The target was a DUF5622 domain-containing protein from Acidilobales: MGDRRNKVVFIFMGKGKGYLKVRLFRKRKEEDPDRVVVLGKVEKPLPGYQVIRLEELEAAVREKLEKA

The starting binder was an antibody Fv: VH: QVQLVQSGAEVKKPGASVKVSCKASGYTFTDYFMSWVRQAPGQGIEWMGWIIPNLGLINYAQKVQGRVTMTTDRSTSTAYMDLRSLRSDDTAVYYCARRDTEIYDGSGYTPIPEVWGQGTTVTVSS VL: DVVMTQSPLSLPVTLGQPASISCRSSQSLQDSKGNTYLNWFQQRPGQSPRRLIYKVSNRDSGVPDRFSGSGSGTDFTLKISRVEAEDVGFYYCMQDFQPPYTFGGGTKVEIK

The site centred on target residues 48–58. CDR-H3 paired with the backbone of Gly48, Tyr49 and Val51, CDR-L3 met Arg53 and Glu56, and CDR-H2 reached Leu24 and the basic Lys7 and Arg35. Binder residues are marked VH or VL and numbered sequentially along each chain; unmarked residues belong to the target. All structures and binding effects were computed, not measured.

## Design 1

VH Asn54Asp replaced an amide that grazed Lys7 and Arg26. Predicted affinity fell below that of the running best, the starting Fv. The variant could not be placed reliably, so contacts did not explain why an acid fared poorly beside these basic residues.

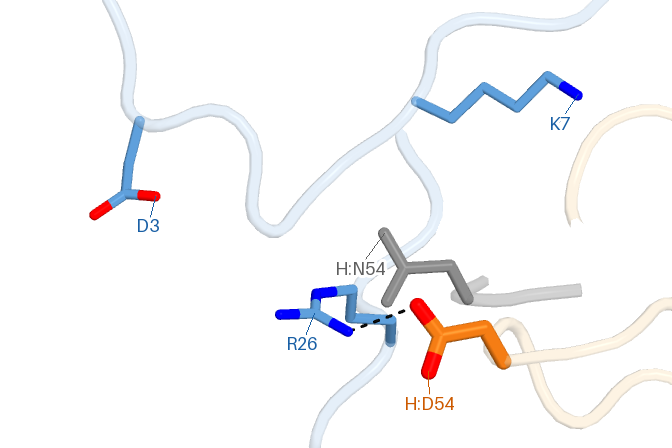
VH Asn54Asp near Asp3, Lys7 and Arg26, with the old side chain gray, the new one orange and target residues blue. Throughout, dashed lines are the polar contacts of just the one model drawn; some don't hold up in repeat predictions, and the text doesn't count them.

## Design 2

VH Gly106Ser/VL Asp96Tyr changed a glycine that brushed Pro47 and an aspartate whose backbone hydrogen-bonded to Arg53. In silico, affinity was about unchanged, and the pair was not kept. The serine made no lasting contact, while the tyrosine retained the bond, which needed no particular side chain.

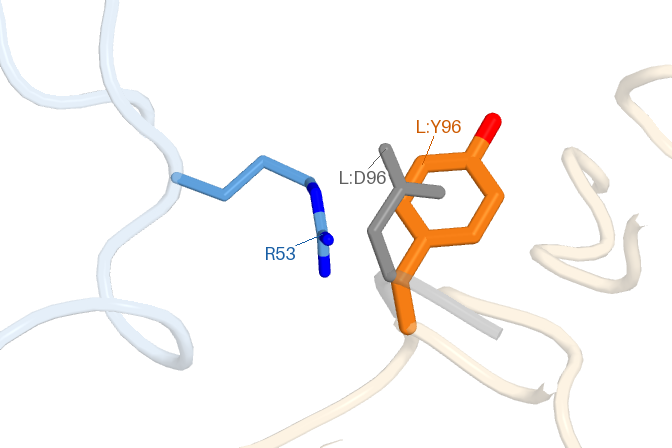
VL Asp96Tyr beside Arg53.

## Design 3

VH Asp31Glu/VH Pro113Thr altered an aspartate whose backbone bonded to Gln50 and a proline without stable target contact. For predicted binding the pair was beneficial, and it became the running best. The longer glutamate lay against Gln50, and VL Ser32 gained contact with Gly14. Added packing may have helped, although an indirect effect of the threonine remained possible.

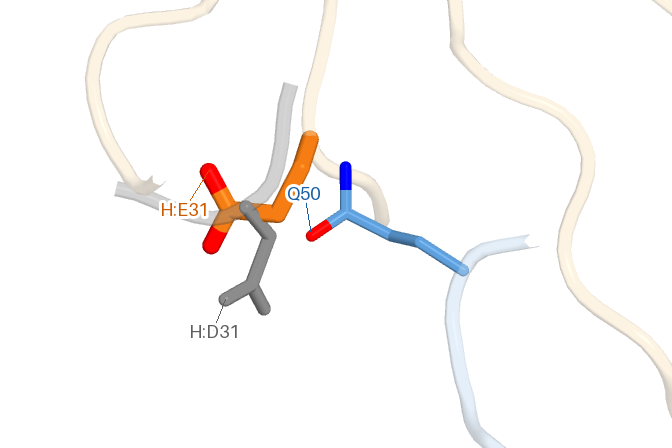
VH Asp31Glu beside Gln50.

## Design 4

VL Lys33Tyr/VL Asp96Leu replaced a lysine resting on Phe12 and the aspartate bonded to Arg53. This binder outperformed the running best in modelled binding and succeeded it. The tyrosine touched both Phe12 and Lys15, and the leucine kept the backbone bond. A neutral ring plausibly suited this aromatic and cationic patch better than a positive charge, though neither replacement was tested alone.

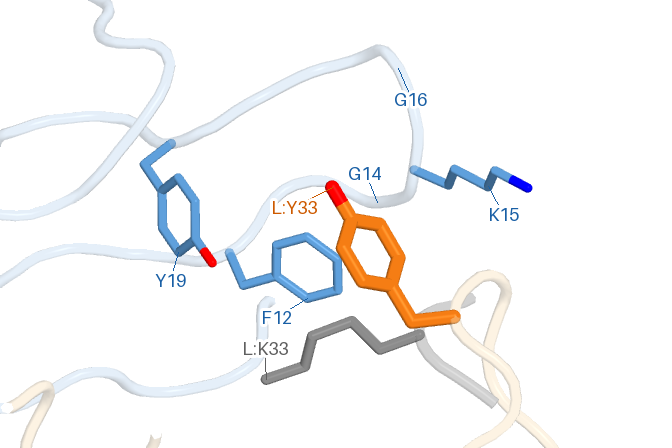
VL Lys33Tyr among Phe12, Lys15 and Tyr19.

## Design 5

VH Thr101Gln/VL Pro99Val changed a threonine hydrogen-bonded to Gln50 and a proline lying against Glu56. The variant was predicted to bind far less tightly than the running best. Both contacts persisted, but VH Glu102 lost its backbone pairing with Val51 and VH Asn54 its bond to Gln50, suggesting a disturbed fit along the target strand.

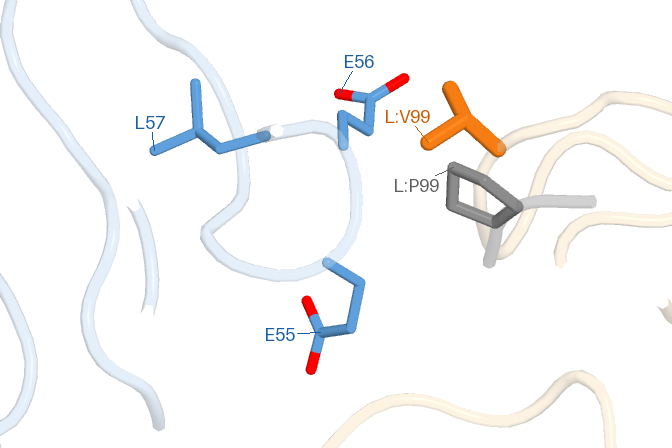
VL Pro99Val beside Glu55, Glu56 and Leu57.

## Design 6

VH Pro53Glu/VL Tyr101Phe replaced a proline at the edge of Arg26 and a tyrosine hydrogen-bonded to Glu56. Computed affinity stood far below that of the running best. The glutamate formed a salt bridge with Arg26, but phenylalanine lacked the hydroxyl for Glu56, which also lost contact with VL Pro99. These losses may have outweighed the new ion pair.

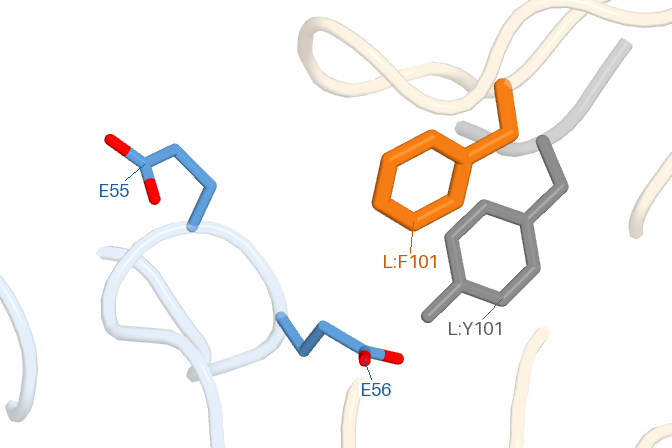
VL Tyr101Phe near Glu55 and Glu56.

## Design 7

VH Asn54Gln/VH Gly56Arg altered an asparagine now bonded to Gln50 and a glycine whose backbone bonded to Arg35. In silico, the pair lowered affinity. The glutamine left Gln50 for Lys7 and Arg26. The arginine bonded to the target backbone and paired with Glu30, but also approached Arg35. Repulsion and the weaker hold on Gln50 may have offset those gains.

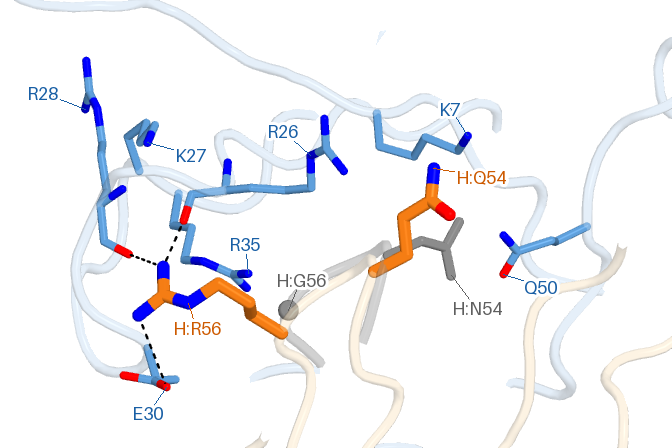
VH Asn54Gln/VH Gly56Arg among Lys7, Arg26, Glu30, Arg35 and Gln50.

## Design 8

VH Glu31Gly/VL Pro99Leu replaced residues resting on Gln50 and Glu56, respectively. For predicted binding, this was very harmful. The leucine still met Glu56, but the glycine scarcely reached Gln50, and VH Gly56 lost its bond to Arg35. Lost packing and added bulk could both have contributed.

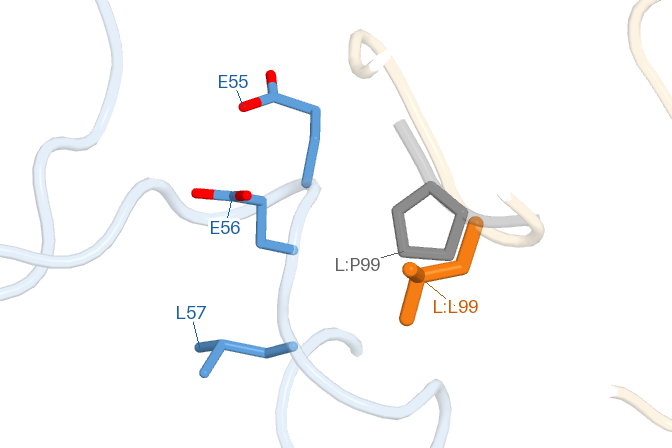
VL Pro99Leu beside Glu55, Glu56 and Leu57.

## Design 9

VL Pro99Ala alone trimmed the proline that contacted Glu56. This binder underperformed the running best in modelled binding. The alanine kept that contact and added a backbone hydrogen bond with Glu55. However, Gln50 lost its contact with VH Glu31 and its bond to VH Thr101, possibly the greater cost.

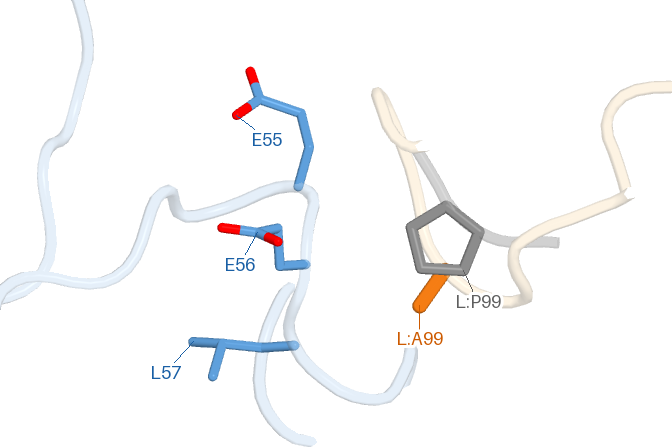
VL Pro99Ala beside Glu55, Glu56 and Leu57.

## Design 10

VH Asn59Arg/VH Thr101Gln changed an asparagine that bonded to the Glu56 backbone and touched Glu58, along with the threonine bonded to Gln50. The variant was expected to bind far less tightly than the running best. No dependable arrangement emerged, leaving the cause unresolved, though both designs containing VH Gln101 fared badly.

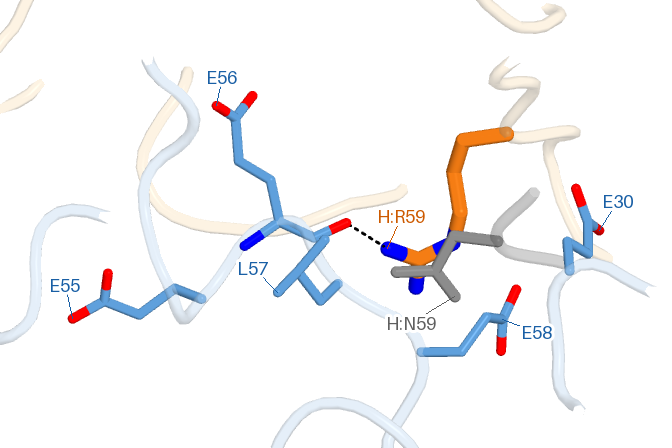
VH Asn59Arg near Glu30, Glu56 and Glu58.

## Design 11

VH Ile52Leu/VH Thr101Val altered the isoleucine against target Ile52 and the same threonine at Gln50. Predicted affinity stood far below that of the running best. The leucine only skimmed the target, and the valine touched Gln50 without a hydrogen bond. Size was preserved, so branching, the hydroxyl or both probably mattered.

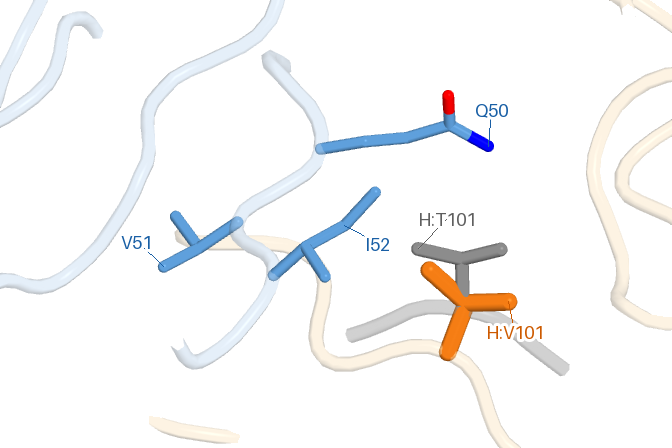
VH Thr101Val beside target Gln50, Val51 and Ile52.

## Design 12

VH Leu57Ile/VH Ile58Thr replaced a leucine against Leu24 and an isoleucine loosely touching Glu30 and Glu58. In silico, the pair sharply lowered affinity. The binder's position was uncertain, so no contact could be held responsible.

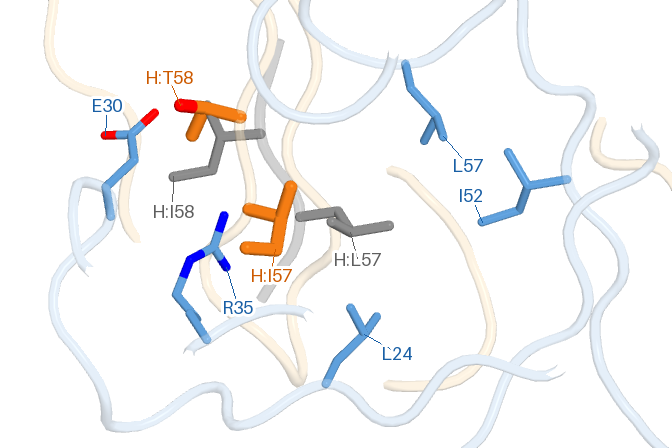
VH Leu57Ile/VH Ile58Thr laid onto the earlier pose, near Leu24, Glu30 and Arg35.

## Design 13

VH Gly56Asp/VL Leu96Phe changed residues whose backbones bonded to Arg35 and Arg53, respectively. For computed binding, the pair was very harmful. Both bonds survived, but VH Asn54 lost its bond to Gln50 and VH Leu55 left Val9. A side chain in place of glycine may have distorted CDR-H2, although the phenylalanine could also have been costly.

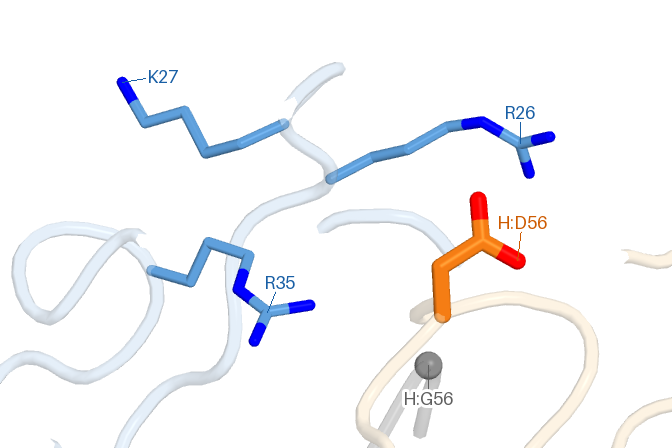
VH Gly56Asp near Arg26, Lys27 and Arg35.

## Design 14

VH Phe29Ser removed a CDR-H1 ring with no persistent target contact. This binder was predicted to outperform the running best and took its place. The serine made no lasting contact either, so the interface did not explain the gain; an effect on loop shape was conceivable.

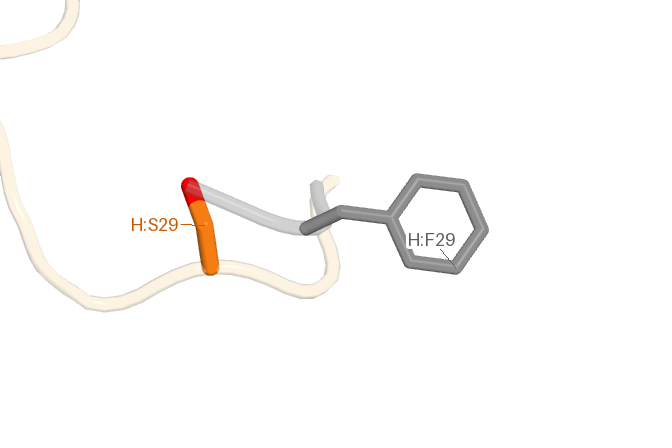
VH Phe29Ser, with no target residue close enough to draw.

## Design 15

VH Asp100Pro/VL Pro99Ala changed an aspartate without stable target contact and, again, the proline against Glu56. The variant was predicted to bind more tightly and became the running best. The alanine again paired with the Glu55 backbone, plausibly because it offered an NH that proline lacks. VH Asn54 gained bonds to Arg5, Asn6 and Arg26. Since the alanine alone had been unfavorable, the gain apparently depended on VH Pro100, perhaps stiffening CDR-H3, or on the inherited VH Ser29.

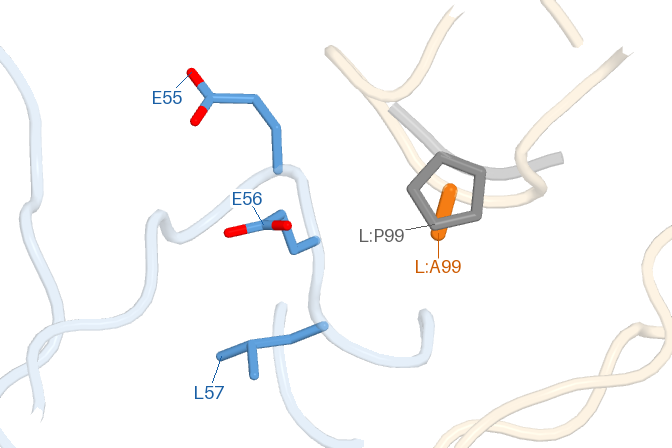
VL Pro99Ala with Glu55, Glu56 and Leu57.

## Design 16

VH Leu57Trp/VH Ile58Tyr enlarged residues touching Leu24 and Glu30. Predicted affinity stood below that of the running best. The tryptophan spread over a hydrophobic patch including Val9, Leu24 and Ile52, and the tyrosine reached Arg35. Yet VH Phe33 left target Ile52 and VH Trp50 left Glu56, suggesting that the rings displaced established contacts.

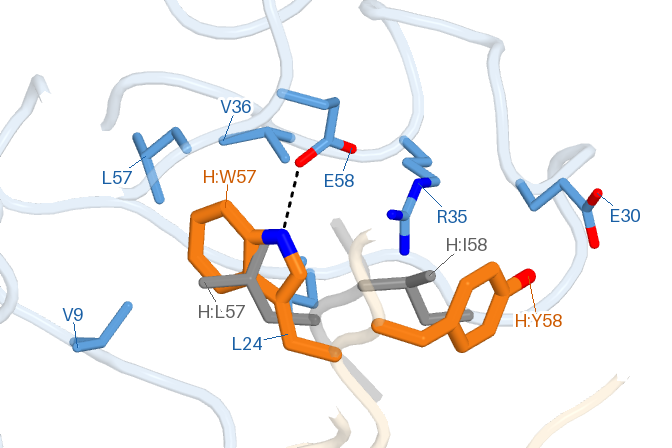
VH Leu57Trp/VH Ile58Tyr among Val9, Leu24, Glu30, Arg35 and Glu58.

## Design 17

VH Trp50Ser/VL Tyr33Trp replaced one ring against Glu56 and another against Phe12 and Lys15. In silico, affinity dropped steeply. The binder shifted, the serine held no contact, and the new tryptophan met Met13, Lys17, Leu54 and Glu66. Removing one support while enlarging another probably unseated the interface.

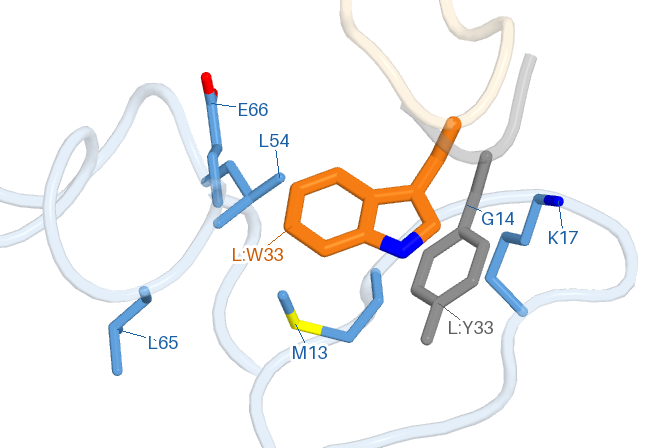
VL Tyr33Trp near Met13, Lys17, Leu54 and Glu66, with the old binder laid onto the new pose.

## The final design

Design 15 was the overall best, with predicted binding far better than at the start. It carried VH Phe29Ser/Asp31Glu/Asp100Pro/Pro113Thr and VL Lys33Tyr/Asp96Leu/Pro99Ala.

Its sequence was: VH: QVQLVQSGAEVKKPGASVKVSCKASGYTSTEYFMSWVRQAPGQGIEWMGWIIPNLGLINYAQKVQGRVTMTTDRSTSTAYMDLRSLRSDDTAVYYCARRPTEIYDGSGYTPITEVWGQGTTVTVSS VL: DVVMTQSPLSLPVTLGQPASISCRSSQSLQDSYGNTYLNWFQQRPGQSPRRLIYKVSNRDSGVPDRFSGSGSGTDFTLKISRVEAEDVGFYYCMQLFQAPYTFGGGTKVEIK

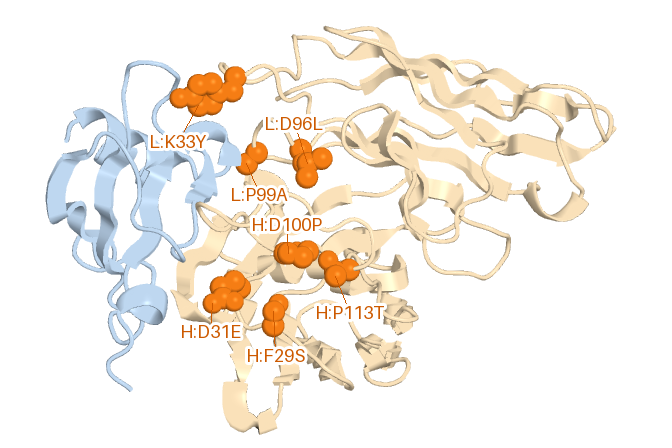
The final complex, with the target pale blue, the binder pale orange and side chains differing from the start as orange spheres.

The predictions favored a binder that paired VH Glu102 and VH Tyr104 with the target backbone and surrounded Gln50 with a long side chain at VH 31, a short amide at VH 54 and a small hydroxyl residue at VH 101. Glu56 was held by aromatic VH Trp50, cationic VH Arg99, the amide of VH Asn59 and the hydroxyl of VL Tyr101. Nonpolar surfaces were covered by VH Phe33, medium aliphatic residues at VH 52, 55 and 57, and tyrosine at VL 33. Alanine at VL 99 was favored only alongside VH Ser29 and VH Pro100.

The predictions disfavored acid at VH 54 and designs with charge at VH 56, branched side chains at VL 99 or large rings at VH 57 and 58, although most of this evidence came from paired replacements. New contacts tended not to help when they loosened the hold on Gln50 or Glu56.